The binder covers a largely hydrophobic surface of a transposase, made up of an exposed β-strand edge, the sheet and loops beside it, and one face of a nearby helix.

Target sequence: MLVNWSAPQHVYIVCGKTDLRKGIDGLAMVIAENYGLELDNDSLFLFCGNRNDRFKGLYWDGEGFILLYKRFENSGLRWPRHREDAVALTKSQIKALLEGISPLPQKRIRPAIKGPGY

Starting binder, a 91-residue minibinder: DKNSDSQFLIKLKPGDFEIIRISKDKNGKPKPKKVTLKDLSIETLETILIALLSILLAILKSGDIFSKEIIKDLMEAILAILDRIEELESQ

Modelled complex:
């Protein structure tokens, strides 16, 4: 099957906690019955549960579903927890990641000079 | 119940995103409705943020599974939510 689920036309992130033990039928039911969405072709729904070591995706190509399930076996995934400073730190991390995926070549400009402290 | 029973989707679009709140109609059927960041409480924004960060982290750990455009759009949605939270906290 020549399905390009990695670049779908429609991408949804399901923000409620989802029981990731569900298979294709269970996750399709969540979409239809809990979220009331009509399925457009080339749609990918991404689900995350309580654990940061896995996710599921449900892709609809117009004729059938493909279940994407990834479980990380060797990673502890950490974001800053809910503290006042976590927002600023997270913004800095995201901005740095965006610079790394920019399609434009970047000339890194060296700091001009360490001036005498003023 | 209002904020605590609502569920949310983020629909990614090229260079943008939509926030979809799920409520129930008079028959108990889910009814999606587009909302804006302005409409959401800090508590709701934080709930959405956690979901988006969890997905982003999982995607980044998966290598090149998804297109750079999806990852970029997700990151920009996260930044917009973080900016709104910071705005609300600073008054």
């Amino acid at each position: 099957m020549l399905v390009n689920w990695s670049a779908p036309q429609h991408v949804y992130i399901v923000c409620g906690k989802t029981d990731l033990r569900k298979g294709i039928d269970g996750l399709a039911m969540v979409i239809a019955e809990n979220y009331g969405l009509e399925l457009d072709n080339d749609s990918l729904f991404l689900f995350c549960g309580n654990r940061n070591d896995r996710f599921k995706g449900l892709y609809w190509d117009g004729e059938g579903f493909i279940l994407l399930y990834k479980r990380f076996e060797n990673s502890g995934l950490r974001w800053p927890r809910h503290r006042e400073d976590a927002v600023a730190l997270t913004k800095s991390q995201i901005k740095a990641l965006l610079e790394g995926i920019s399609p434009l070549p970047q000339k890194r400009i060296r700091p001009a000079i360490k001036g005498p402290g003023y | 119940d209002k904020n605590s029973d609502s569920q949310f989707l983020i629909k990614l679009k090229p260079g943008d995103f939509e926030i979809i709140r799920i409520s129930k109609d008079k028959n108990g059927k889910p009814k999606p409705k587009k909302v804006t960041l302005k409409d959401l409480s800090i508590e709701t924004l934080e709930t959405i943020l956690i979901a988006l960060l969890s997905i982003l982290l999982a995607i980044l750990k998966s290598g090149d599974i998804f297109s750079k455009e999806i990852i970029k759009d997700l990151m920009e949605a996260i930044l917009a939510i973080l900016d709104r939270i910071e705005e609300l906290e600073s008054q």

The binder's first strand pairs with the target backbone at V11, I13 and C15. Its first helix lies across target I13, F55, F72 and W79, and its second follows the target helix from V87 to L98. All structures and binding effects here are computed, not measured. Each trial makes two substitutions in the current lead, initially the starting binder, and is compared with it.

## Trial 1: L60→E + D83→G

Binder L60 only grazes target L97, while D83 forms a salt bridge with target K91. Computed binding is essentially unchanged, and the pair is not adopted. The binder shifts, E60 rests against target I101, and G83 has no stable contact. The salt bridge may be dispensable, or the new placement may compensate for its loss.

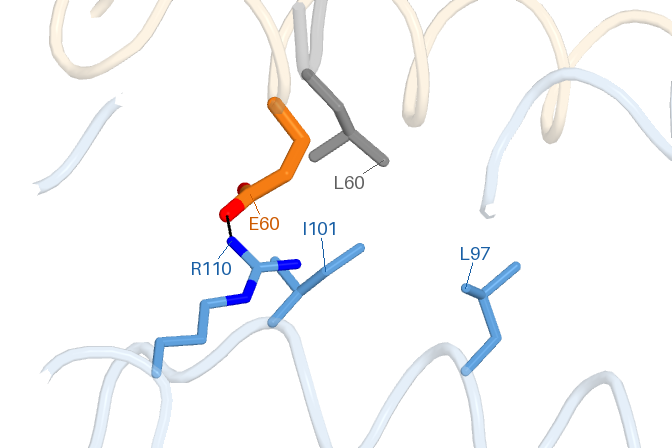
L60→E near target L97 and I101, with the old side chain gray, the new one orange and target residues blue. Dashes in these pictures mark polar contacts in a single prediction; a bond that most other predictions lack is treated as absent in the text.

## Trial 2: L12→Y + L82→Q

Binder L12 packs against target V11 and hydrogen-bonds to its backbone; L82 sits against target V87, T90 and K91. The predicted effect is negative. Y12 keeps the strand pairing and also reaches target I13, but Q82 retains only K91. A polar amide probably fits less well where leucine covers the target helix, though the tyrosine may contribute.

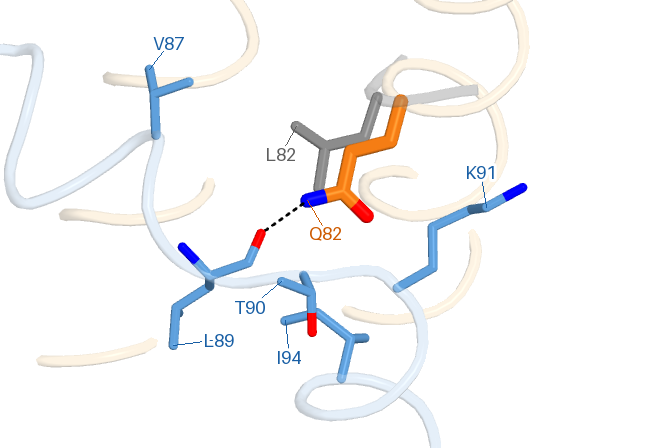
L82→Q beside target V87, T90 and K91.

## Trial 3: L52→Y + S62→W

In the first helix, L52 packs against target I13, while loop residue S62 skims target F55, K70 and F72. The modelled interface deteriorates sharply. Y52 adds target C15, and W62 lies against target W5, F55 and K70. The added contacts do not explain the drop; one or both rings may be too bulky.

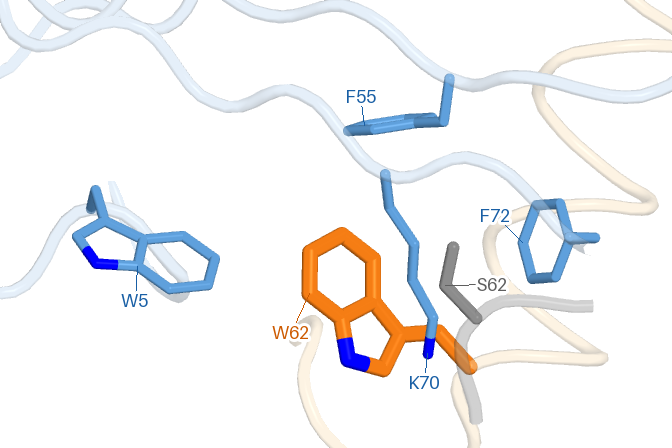
S62→W among target W5, F55, K70 and F72.

## Trial 4: T47→F + A51→T

Binder T47 has no lasting contact, and A51, a helical turn away, touches target C15. Computed binding goes up, making this the current lead. F47 covers target C15 and G16, while T51 keeps C15 and hydrogen-bonds to the G16 backbone. Glycine leaves its backbone accessible, which plausibly suits both a flat ring and a hydroxyl, although their shares cannot be separated.

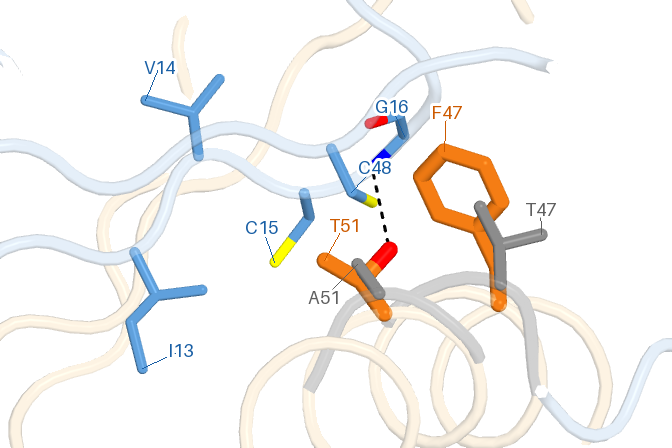
T47→F and A51→T around target C15 and G16.

## Trial 5: L12→Y + S54→M

In the current lead, L12 pairs with target V11 and packs against V11 and I13, while S54 just brushes target C48. These substitutions are predicted to diminish binding greatly. Y12 lacks the I13 contact, and M54 reaches target C48, N52 and W79. Methionine may crowd a site suited to a small residue, but Y12, shared with trial 2, is also suspect.

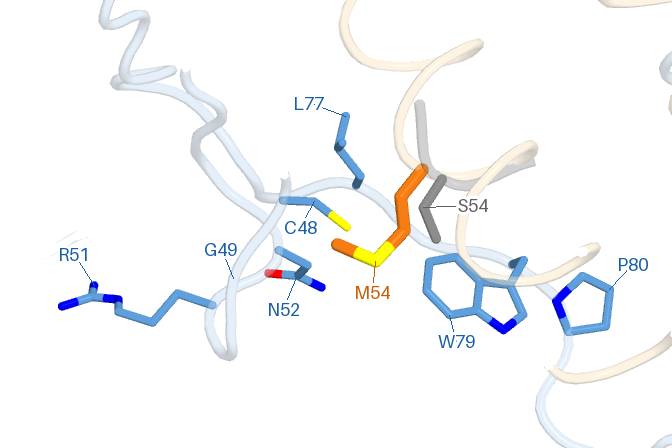
S54→M near target C48, N52 and W79.

## Trial 6: I55→M + D64→S

Binder I55 rests on I13 and L46 in the target sheet; loop residue D64 has no steady partner. The modelled interface improves, and this becomes the current lead. M55 keeps both contacts and adds target F47 and F55, while S64 only grazes target M1 and N4. Binder S54 also gains a hydrogen bond to the target L77 backbone. Flexible, unbranched methionine likely fills this hydrophobic site better, though removing the aspartate's charge could help too.

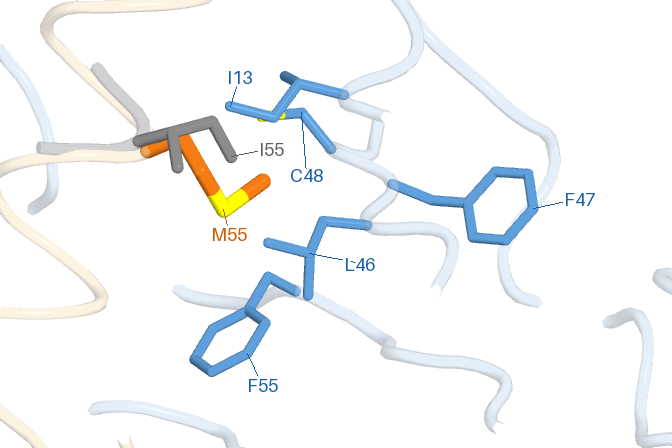
I55→M with target I13, L46, F47 and F55.

## Trial 7: P30→K + L52→Y

Binder P30 lies against target N34, Y35 and G36, and L52 against target I13. Computed binding goes down steeply. K30 hydrogen-bonds to N34 but gives up the other two, while Y52 still touches I13. Both trials containing Y52 fare very poorly, suggesting limited room there, though neither tests it alone.

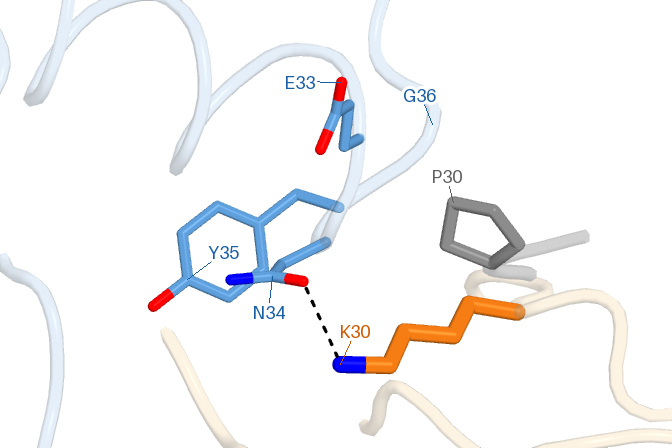
P30→K beside target N34, Y35 and G36.

## Trial 8: I20→V + E89→R

On the binder's second strand, I20 packs against target Y12, while E89, near the chain's end, barely reaches target V87. The pair is predicted to diminish binding. R89 now rests on V87, but V20 loses Y12. Valine is one carbon smaller and may fall short of the ring; the charge reversal could also matter.

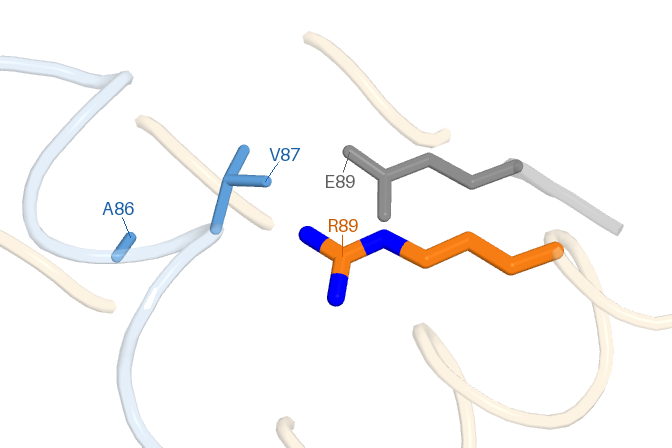
E89→R near target A86 and V87.

## Trial 9: L9→M + I78→V

Binder L9 nestles among target Y12, V14, Y35, L37 and F45, and I78 touches target I94. Here the modelled interface deteriorates. Both new residues keep the same partners, so their contacts offer no clear explanation. Methionine's flexibility or valine's smaller volume might loosen the fit.

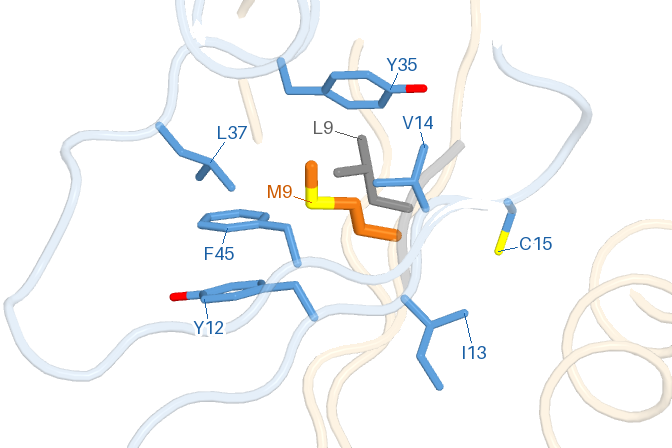
L9→M among target Y12, V14, Y35, L37 and F45.

## Trial 10: P30→S + S67→Y

Binder P30 covers target N34 through G36, and loop residue S67 touches target A7. The predicted effect is negative. S30 hydrogen-bonds to the N34 backbone but loses G36; Y67 keeps A7 and makes a backbone hydrogen bond with target S6. Together with trial 7, this suggests that proline's rigid ring is worth more here than a new polar bond.

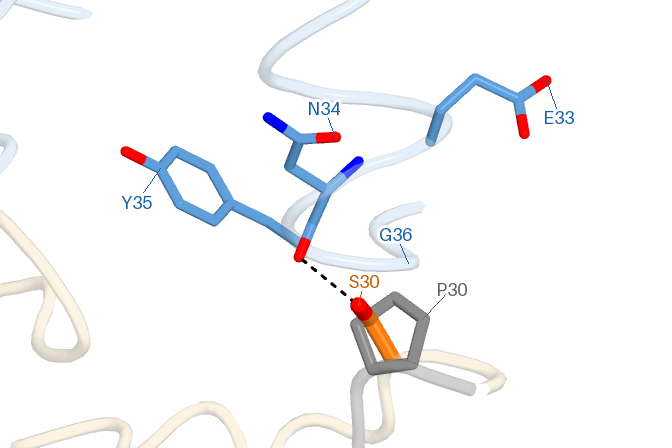
P30→S next to target N34, Y35 and G36.

## Trial 11: F8→Y + I48→V

Binder F8 and I48 both pack against target C15, and F8 also pairs with its backbone. Computed binding holds roughly level, so the current lead stays. Y8 and V48 preserve all these interactions. Backbone pairing needs no particular side chain, and this spot appears to tolerate an added hydroxyl and a slightly smaller neighbour.

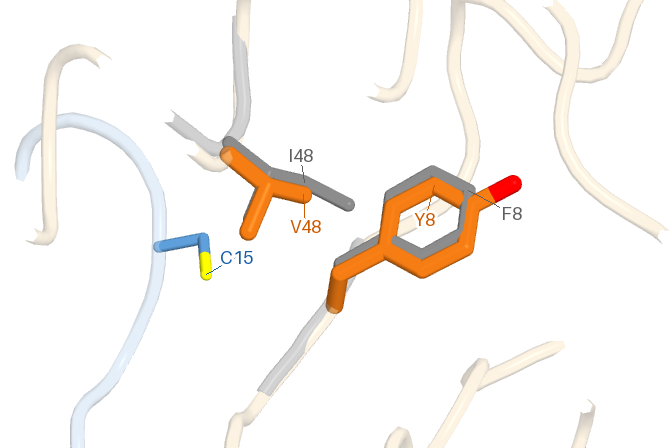
F8→Y and I48→V around target C15.

## Trial 12: A58→V + L82→V

Binder A58 fits against target F55, F72 and L77, while L82 contacts target V87, T90 and K91. Computed binding goes down. V58 loses L77, and V82 trades V87 and T90 for target I94. Valine may be too wide at 58 and too short at 82, and its β-branching suits helices less well.

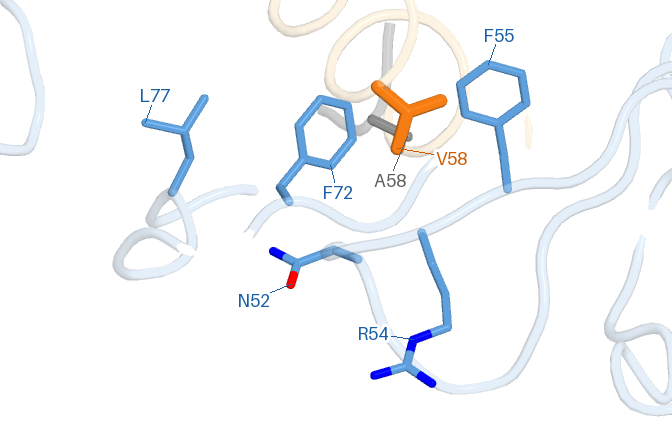
A58→V facing target F55, F72 and L77.

## Trial 13: L12→K + E86→R

Binder L12 contacts target V11 and I13, while E86 touches target V87 and forms a salt bridge with K91. The predicted effect is strongly negative. K12 keeps V11 but loses I13, and R86 has no stable contact. Arginine is probably repelled by K91, while lysine brings charge to a hydrophobic patch. Neither replacement tried at 12 appears in a variant that matches leucine.

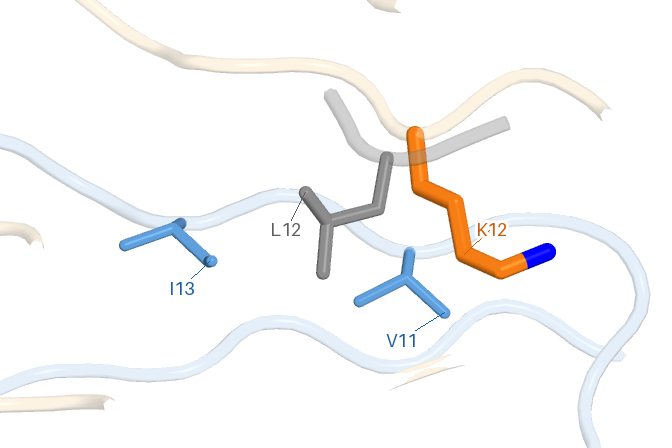
L12→K beside target V11 and I13.

## Trial 14: P32→E + I70→L

Binder P32 packs against target G36 and L37, and I70 against target A7, P8 and V11. The modelled interface deteriorates. E32 only skims target Y35 and L37, while L70 retains just V11. Both sites lose nonpolar packing, which suggests that shape matters even between the isomers isoleucine and leucine.

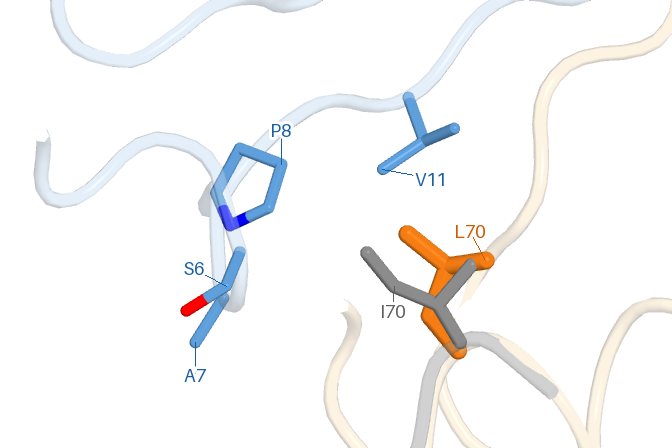
I70→L near target A7, P8 and V11.

## Trial 15: F66→I + E69→D

From a binder loop, F66 reaches target L46, F55 and L68; E69 has only a glancing contact with target A7. This combination is predicted to diminish binding. I66 merely brushes target W5, S6 and L44, and D69 has no steady partner. Losing the ring from that hydrophobic cluster is the likelier cause.

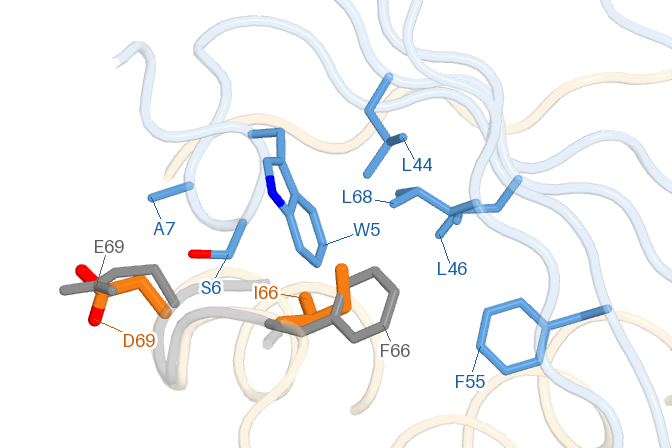
F66→I and E69→D with target A7, L46, F55 and L68.

## Trial 16: I20→V + F47→L

Binder I20 touches target Y12, and F47 covers target C15 and G16. Computed binding goes down. V20 again loses Y12, as in trial 8, and L47 only grazes G16. Both smaller side chains seem to lack the necessary reach, so either could be responsible.

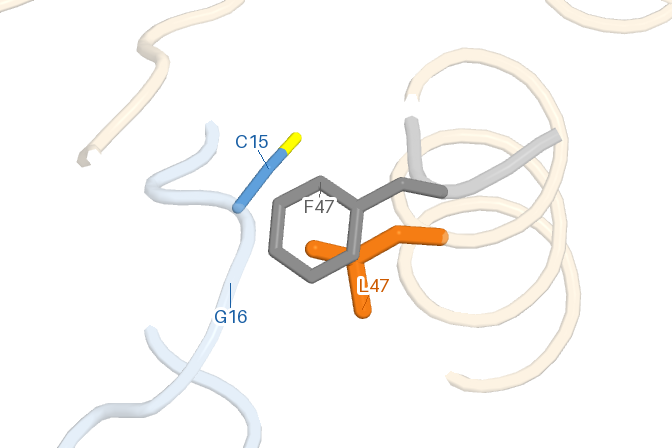
F47→L beside target C15 and G16.

## What this target wants

The best design overall comes from trial 6 and carries T47→F + A51→T + I55→M + D64→S. It is predicted to bind better than the starting binder, with a confidently modelled interface.

Final sequence: DKNSDSQFLIKLKPGDFEIIRISKDKNGKPKPKKVTLKDLSIETLEFILITLLSMLLAILKSGSIFSKEIIKDLMEAILAILDRIEELESQ

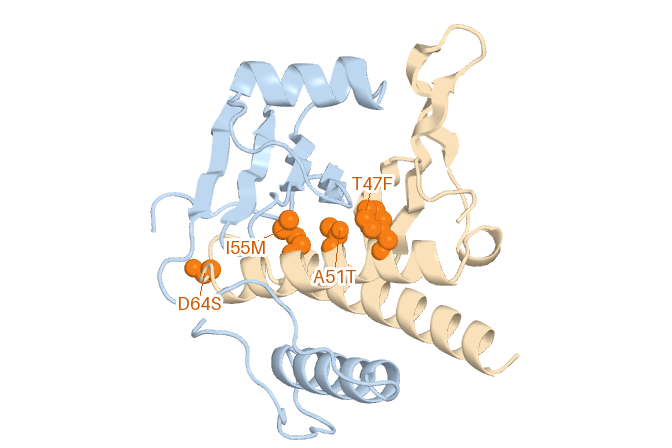
The whole final complex, with the target pale blue, the binder pale orange and side chains that differ from the start as orange spheres.

The predictions favor a strand that pairs with the target edge through binder positions 8, 10 and 12, with leucines at 9 and 12. Beside it, they favor I20 against target Y12 and prolines at 30 and 32 on the target's N34–L37 stretch.

In the first helix, the favored pattern is an aromatic at 47 and a small hydroxyl at 51 over target C15 and G16, leucine at 52, small residues at 54 and 58, and methionine at 55 reaching into the sheet. Further along, the models prefer the ring of F66, the shape of I70, leucine at 82 and an acid at 86 facing target K91.

The predictions argue against bulky residues at 52, 54 and 62, positive charge at 12 and 86, and smaller side chains at 20, 47 and 66. Because substitutions come in pairs, each single-position preference remains an inference.